User: A histidine sits between an arginine and a lysine on a helix of this target, a DUF6883 domain-containing protein from Phenylobacterium sp., possibly just one domain of it.

Target: MRLPKGELAIVDDRKVIDYLLSSTHPIGRHKAQVFKSALGLTAEGAFFFKDELRRAAIEGEAEITGQDAYGVRFRIDFQLTLNSKTAVIRSAWLSPATDQPPVFLTAFVV

Starting minibinder, 69 residues: SRRRRIFLIILRAIRRLKALGNDYADALLEAFRKYRDEGYSDGYEFATDEEIAEDFEAIIRYKEREALQ

The two are predicted to dock like this:
Amino acid sequence: MRLPKGELAIVDDRKVIDYLLSSTHPIGRHKAQVFKSALGLTAEGAFFFKDELRRAAIEGEAEITGQDAYGVRFRIDFQLTLNSKTAVIRSAWLSPATDQPPVFLTAFVV
Amino acid sequence: SRRRRIFLIILRAIRRLKALGNDYADALLEAFRKYRDEGYSDGYEFATDEEIAEDFEAIIRYKEREALQ
């Protein structure tokens, strides 16, 4: 299925730059190291990565992974190619119970 | 408990990475201890222990593939 209101999806710059691609975040740096290793993706590529996440939110095949008081959680897997390397990225999204646009939660290399 | 079971799965996976001689295993153990003691609190809505375990497992699987190449 498609992510509900995926064309309006919110990807917080701080989650991408200050966590997922951060070399200094005490926990996130371990995810950042994998993105760098697998794709050469670092904070310098944050704009590119945000564009790909938004594209996945619009065009990707969404699967429900859970539901709670905050809303419905979705998973979208997509292929990413950068620096002549290719990986499958699993992204997680929250579609809030308040019928607001979905919010990017996290992503990792599969 | 479910939380305890999830933590044991993560710890076993880190031990496997260490047995492969990967120096990164100690860094992951440190990150796991921070998660266990402090959680994911930096304005980041990463909601469940299961999702966090999937994060650690994904990192470990990637590092295991590197070690075998």

How does the binder meet that histidine?

Expert: Its second helix rests against it, placing Y24, L28 and A31 on target H30. A loop follows, then a third helix whose E51, E54 and D55 form salt bridges with target R73, R90 and K31. All structures and outcomes here are computed, and none is measured. Each round mutates the incumbent, the best binder so far, and is compared with it.

User: What do A31L, G43Y and E54Q do in the first round?

Expert: The variant ranks lower. Originally A31 lies against target H30, G43 grazes target K15, and E54 pairs with target R90. Crowding or the lost charge could matter, but the variant has no reliable placement to inspect.

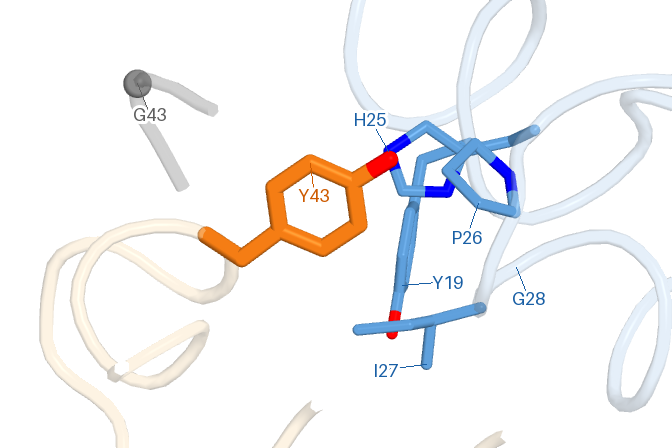
G43Y, overlaid on the earlier pose near target Y19, H25 and I27, with the old residue gray, the new orange and the target blue. Dashes in these pictures mark polar contacts in a single prediction; the discussion ignores those that don't recur across predictions.

User: And K63W, in the third helix?

Expert: It comes out ahead in the prediction and becomes the incumbent. The lysine only brushes target Q33, whereas tryptophan covers Q33, V34 and S37. Its broad ring probably buries more of that helix face.

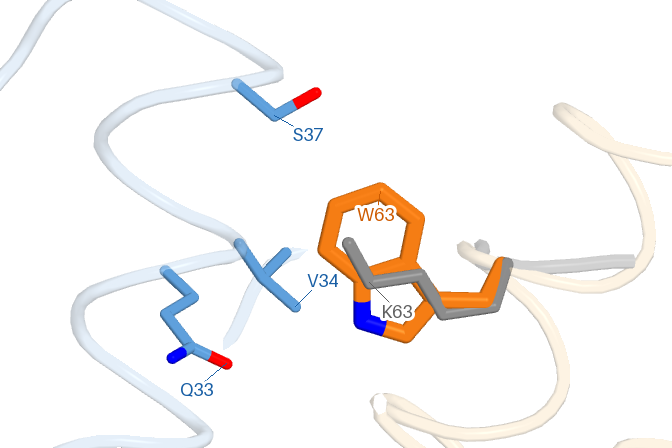
K63W beside target Q33, V34 and S37.

User: How about S41I, Y44L and F46N in the loop?

Expert: Together they rank lower. I41 gains packing on target Y19 and I27, and L44 reaches Y19 too. However, F46 sits against target Y70, L94 and L105 with a backbone hydrogen bond to R73, while asparagine hardly reaches R73 and L105. Losing that hydrophobic fit is a plausible cause, though not isolated.

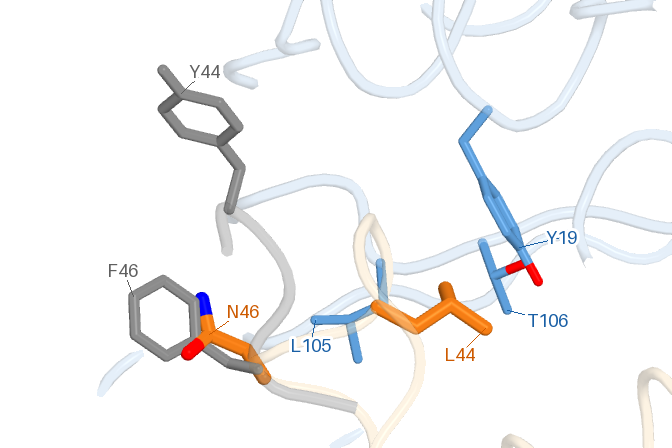
Y44L and F46N near target Y19, L105 and T106, with the old binder overlaid on the new pose.

User: What happens with D55Q, in the third helix?

Expert: It ranks far higher and is kept. The salt bridge to target K31 becomes a hydrogen bond, and the longer glutamine also lies against target F108. Elsewhere, binder A27 settles on target R29 and H30, and binder E30 pairs with R29, although I59 leaves H30. A neutral amide seems to suit a spot between a charge and an aromatic ring.

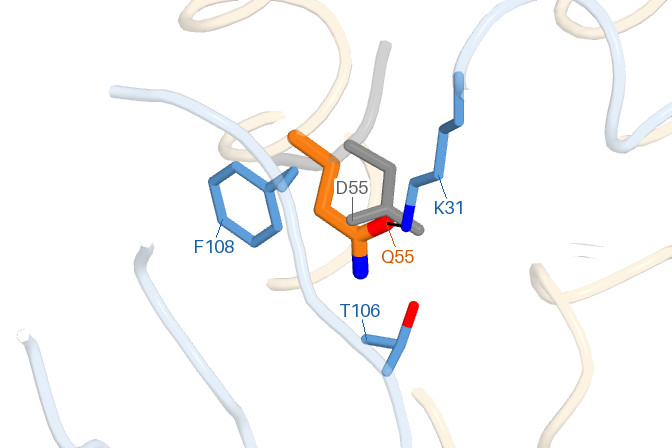
D55Q among target K31, T106 and F108.

User: And Q55K at the same position?

Expert: That falls far behind in the prediction, with no dependable pose. Lysine cannot accept a hydrogen bond from target K31 as glutamine can, and would probably repel it.

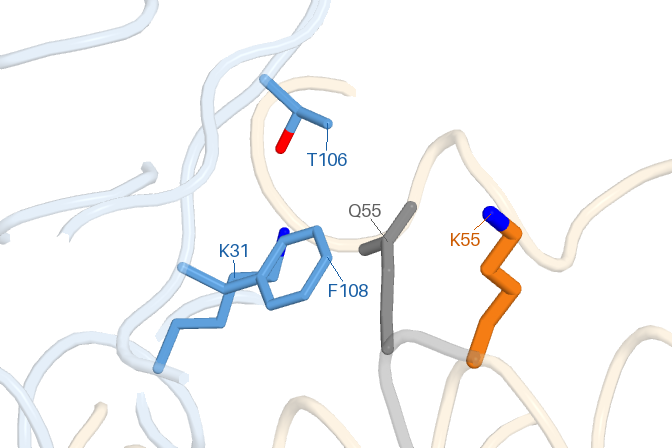
Q55K, overlaid on the earlier pose beside target K31, T106 and F108.

User: What about Y44T, E54L and F56Q?

Expert: This set ranks much lower, and its position on the target is uncertain. In the incumbent, Y44 rests on target L105 and T106, E54 pairs with target R90, and F56 skims target H30. Leucine cannot make that salt bridge, but the loss of either aromatic ring may also count.

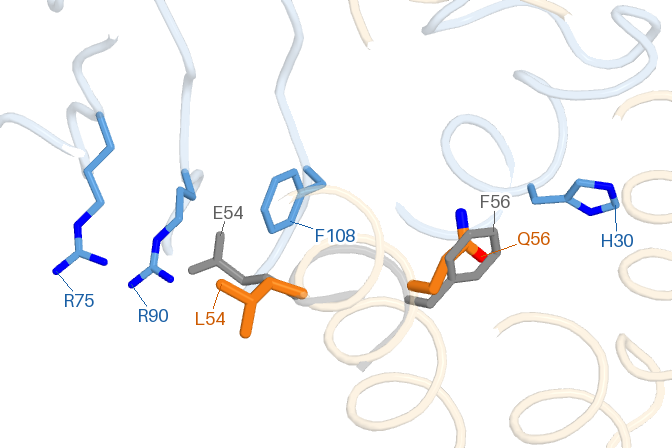
E54L and F56Q with target H30, R75, R90 and F108.

User: How do R4E in the first helix and S41I and A47F in the loop fare?

Expert: They rank higher, and all three carry forward. Position 4 stays clear of the target, and I41 just reaches target I27. Where A47 has no lasting contact, phenylalanine nestles against target R73, A92, L105 and T106. Binder D42 also gains a backbone hydrogen bond to target Y19, while Y40 leaves target I27 and Y44 leaves T106. The new ring is the likeliest contributor, though it is not tested alone.

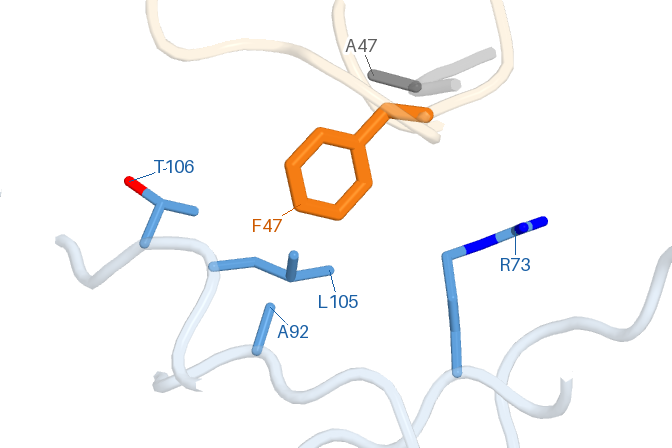
A47F against target R73, A92, L105 and T106.

User: What follows from D42E, F46Q and F56G?

Expert: The design ranks far lower. Backbone hydrogen bonds from 42 to target Y19 and from 46 to target R73 survive, but glutamine loses the packing of F46. Binder A27 and E30 also let go of the target's R29 and H30 region. Glycine drops a light touch on H30 and may loosen the third helix.

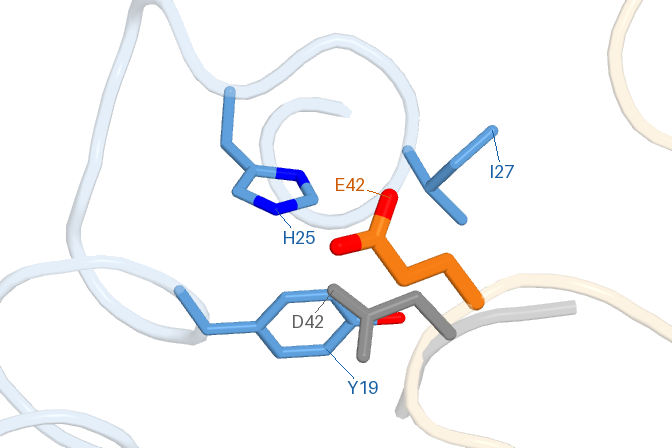
D42E near target Y19, H25 and I27.

User: And Y24F, F47W and Q55L?

Expert: These come out far behind in the prediction, without a trustworthy pose. Y24 normally leans on target Q33. Tryptophan may be too large where F47 fits, and leucine cannot keep the hydrogen bond of Q55 to target K31, but these effects cannot be separated.

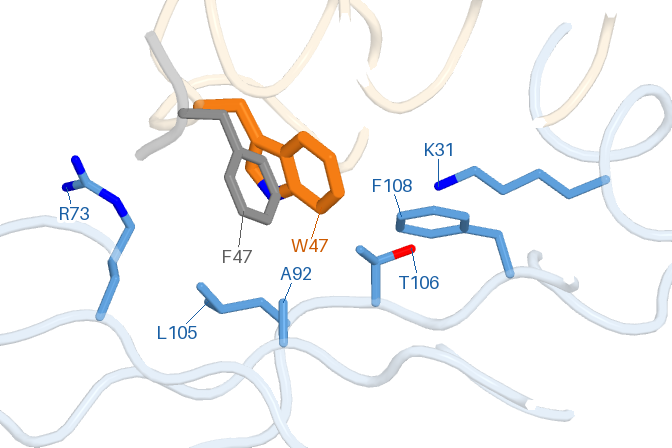
F47W, overlaid on the earlier pose near target R73, A92, L105 and T106.

User: What does F46L do alone?

Expert: It ranks lower. Leucine keeps target Y70 and the backbone bond to R73 but no longer reaches L94 or L105. Being hydrophobic is apparently not enough without the ring's size and shape.

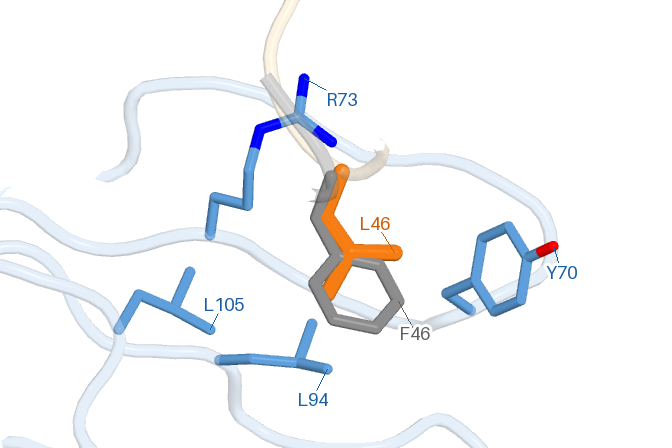
F46L among target Y70, R73, L94 and L105.

User: And T48S, also in the loop?

Expert: The prediction puts it far behind. Both residues merely graze target R73, so local contacts do not explain the drop. Farther away, binder A27 and E30 lose their hold on the target's R29 and H30 region while I59 gains H30, suggesting a shifted pose.

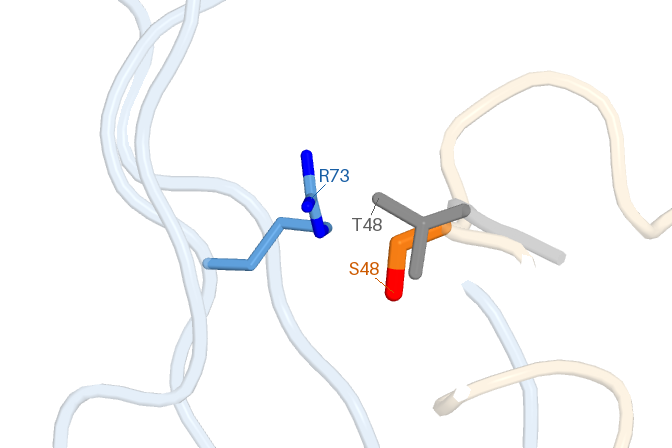
T48S beside target R73.

User: What about Y24F, A31Y and Y44R?

Expert: That combination ranks much lower. F24 still meets target Q33, and binder Y31 adds target I27 to its H30 contact. Arginine, though, loses the hydrogen bond to H30 and the packing on target K31 that Y44 makes in this incumbent. Binder A27 and D42 lose contacts too. A positive charge may be unwelcome near K31, or the bulk at binder position 31 may displace its neighbours.

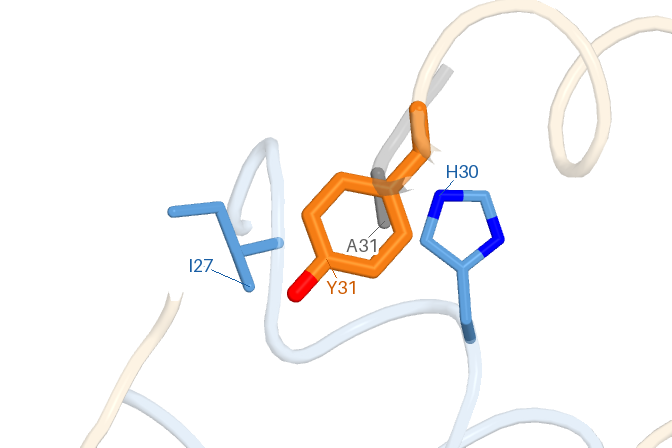
A31Y beside target I27 and H30.

User: How do F46L, Y62F and R65Y rank?

Expert: Far lower, and no convincing pose emerges. F46L alone costs less, so the other mutations probably add to the damage. Y62 lies on target V34, S37 and A38 and hydrogen bonds to S37 and the backbone there, which phenylalanine has no hydroxyl to do. Binder R65 only skims target V110, making Y62F the stronger suspect.

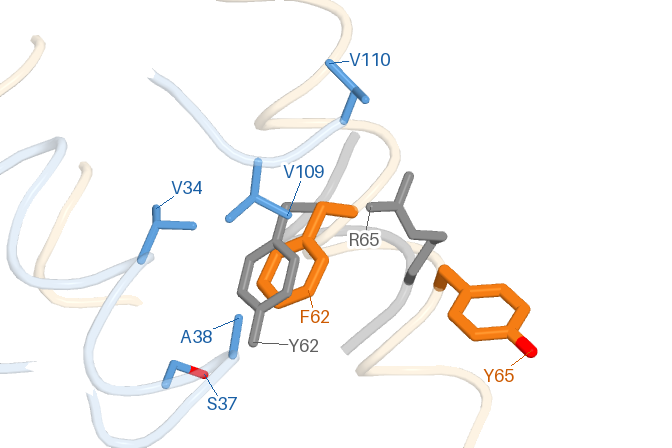
Y62F and R65Y, overlaid on the earlier pose near target V34, S37, A38 and V110.

User: And E30R, F46G and Q55D?

Expert: They come out far behind in the prediction. Arginine forfeits the salt bridge to target R29, and glycine keeps only the backbone bond to target R73. Aspartate regains the salt bridge to target K31 but gives up F108, undoing the favorable mutation of round 4. Each could contribute.

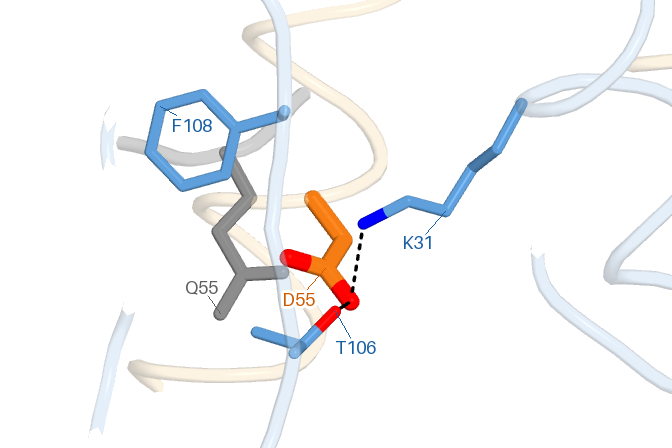
Q55D among target K31, T106 and F108.

User: What does F46V do?

Expert: Valine ranks far lower. It retains target Y70, L105 and the backbone bond to R73 but misses L94, and contacts rearrange around target R29 and H30. It keeps more local partners than leucine yet fares worse, so those contacts cannot be the whole explanation. Its branching near the backbone may suit the loop poorly.

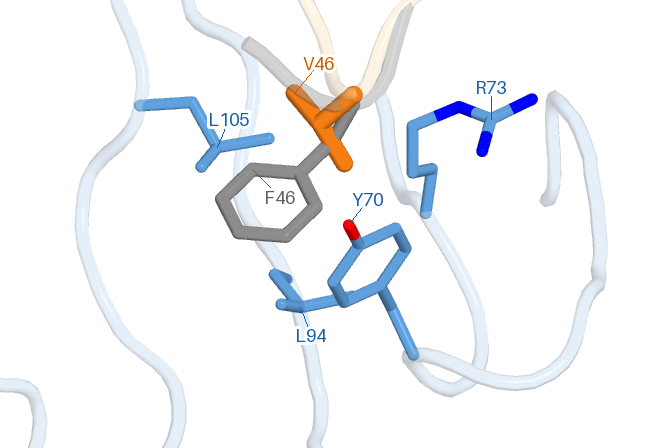
F46V among target Y70, R73, L94 and L105.

User: How about I9R, E30K and Y44I?

Expert: The trio ranks lower. Position 9 stays off the target. Binder K30 touches target I27 but puts a positive charge near R29, replacing a salt bridge with likely repulsion. I44 trades target H30 and K31 for L105. Either exchange might explain the decline.

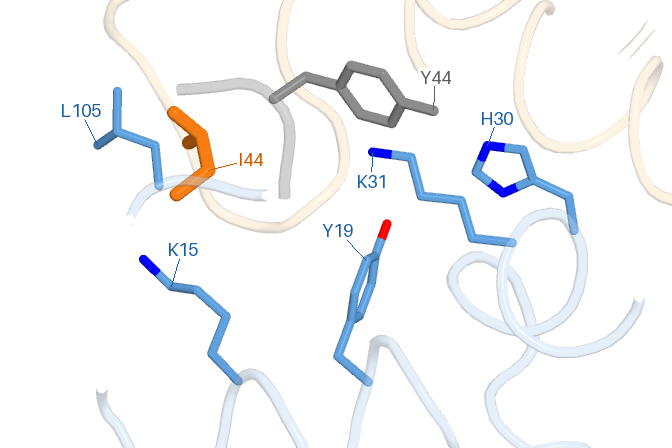
Y44I with target K15, Y19, H30, K31 and L105.

User: And D42I, in the loop?

Expert: It comes out about level, so the incumbent stays. The bond to target Y19 uses the backbone and survives. Isoleucine adds packing on target I27, while binder E54 loses a salt bridge to target R75, and the two may offset each other.

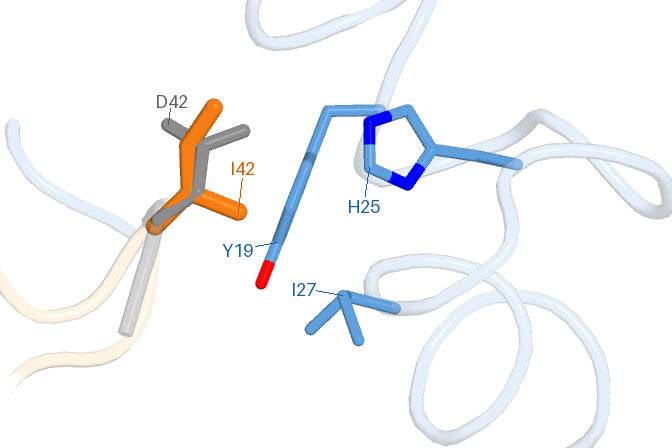
D42I near target Y19, H25 and I27.

User: What happens with I10V, A27S and T48S?

Expert: They come out ahead in the prediction and form the new incumbent. Position 10 is away from the target, and S48 still only grazes target R73. S27 replaces packing on target R29 and H30 with a hydrogen bond to H30. That histidine also gains a backbone bond from binder L28 and packing from I59, while binder E30, A31 and K34 lose contacts. Since T48S alone ranks far lower, its companions appear to compensate, most plausibly A27S.

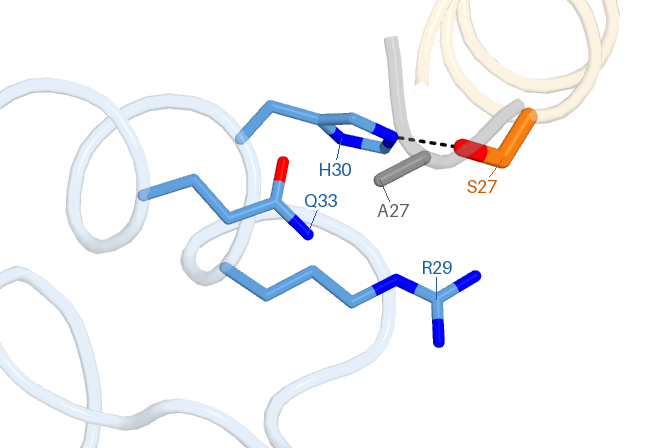
A27S beside target R29, H30 and Q33.

User: And Y24S, L28N and D42S?

Expert: This variant ranks far lower. S24 loses target Q33, N28 abandons target H30, and S42 drops hydrogen bonds to target Y19 and H25. Binder S27 also loses H30, while L17, F32 and Y35 find new contacts. The second helix seems to reseat itself, though no single mutation can be blamed.

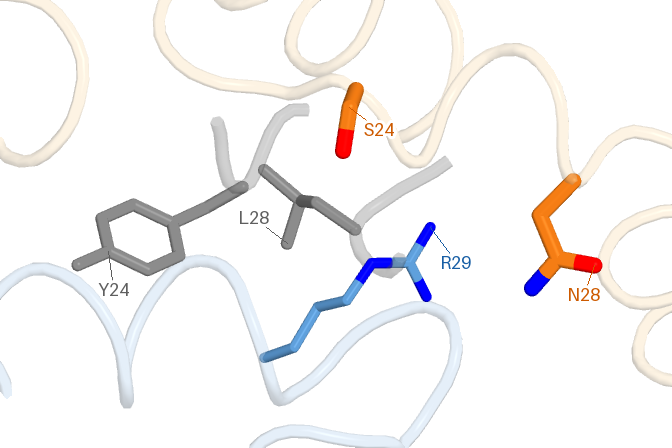
Y24S and L28N near target R29, with the old binder overlaid on the new pose.

User: Which design is best overall?

Expert: The incumbent from round 18, which ranks far higher than the start and has a confidently predicted interface. It carries R4E, I10V, A27S, S41I, A47F, T48S, D55Q and K63W.

Final binder: SRRERIFLIVLRAIRRLKALGNDYADSLLEAFRKYRDEGYIDGYEFFSDEEIAEQFEAIIRYWEREALQ

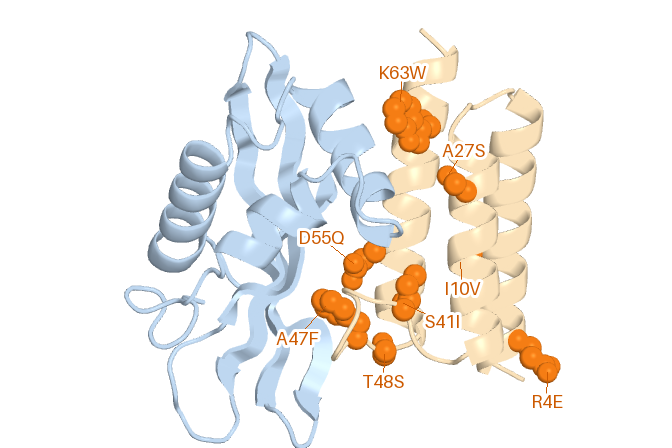
The final complex, with the target pale blue, the binder pale orange and side chains that differ from the start as orange spheres.

User: What does this target want from a binder?

Expert: The predictions favor glutamine at binder position 55, bridging target K31 and F108, tryptophan at 63 over target Q33, V34 and S37, and phenylalanine at 46 against target Y70 and L105. Mutations made singly support each of these.

With less direct evidence, they favor phenylalanine at 47 beside target A92 and T106, and tyrosine at 62 bonding around target S37. Binder S27 and the backbone of L28 supply hydrogen bonds to target H30, with Y24 and Y44 resting nearby on Q33 and K31. Glutamates at 51 and 54 match target R73 and R90, and position 42 tolerates either aspartate or isoleucine.

The predictions argue against lysine or a return to aspartate at 55, against smaller residues at 46, and against T48S on its own. More tentatively, they discourage positive charges facing target R29 or K31, and removing the hydroxyl at 62 or the charge at 54.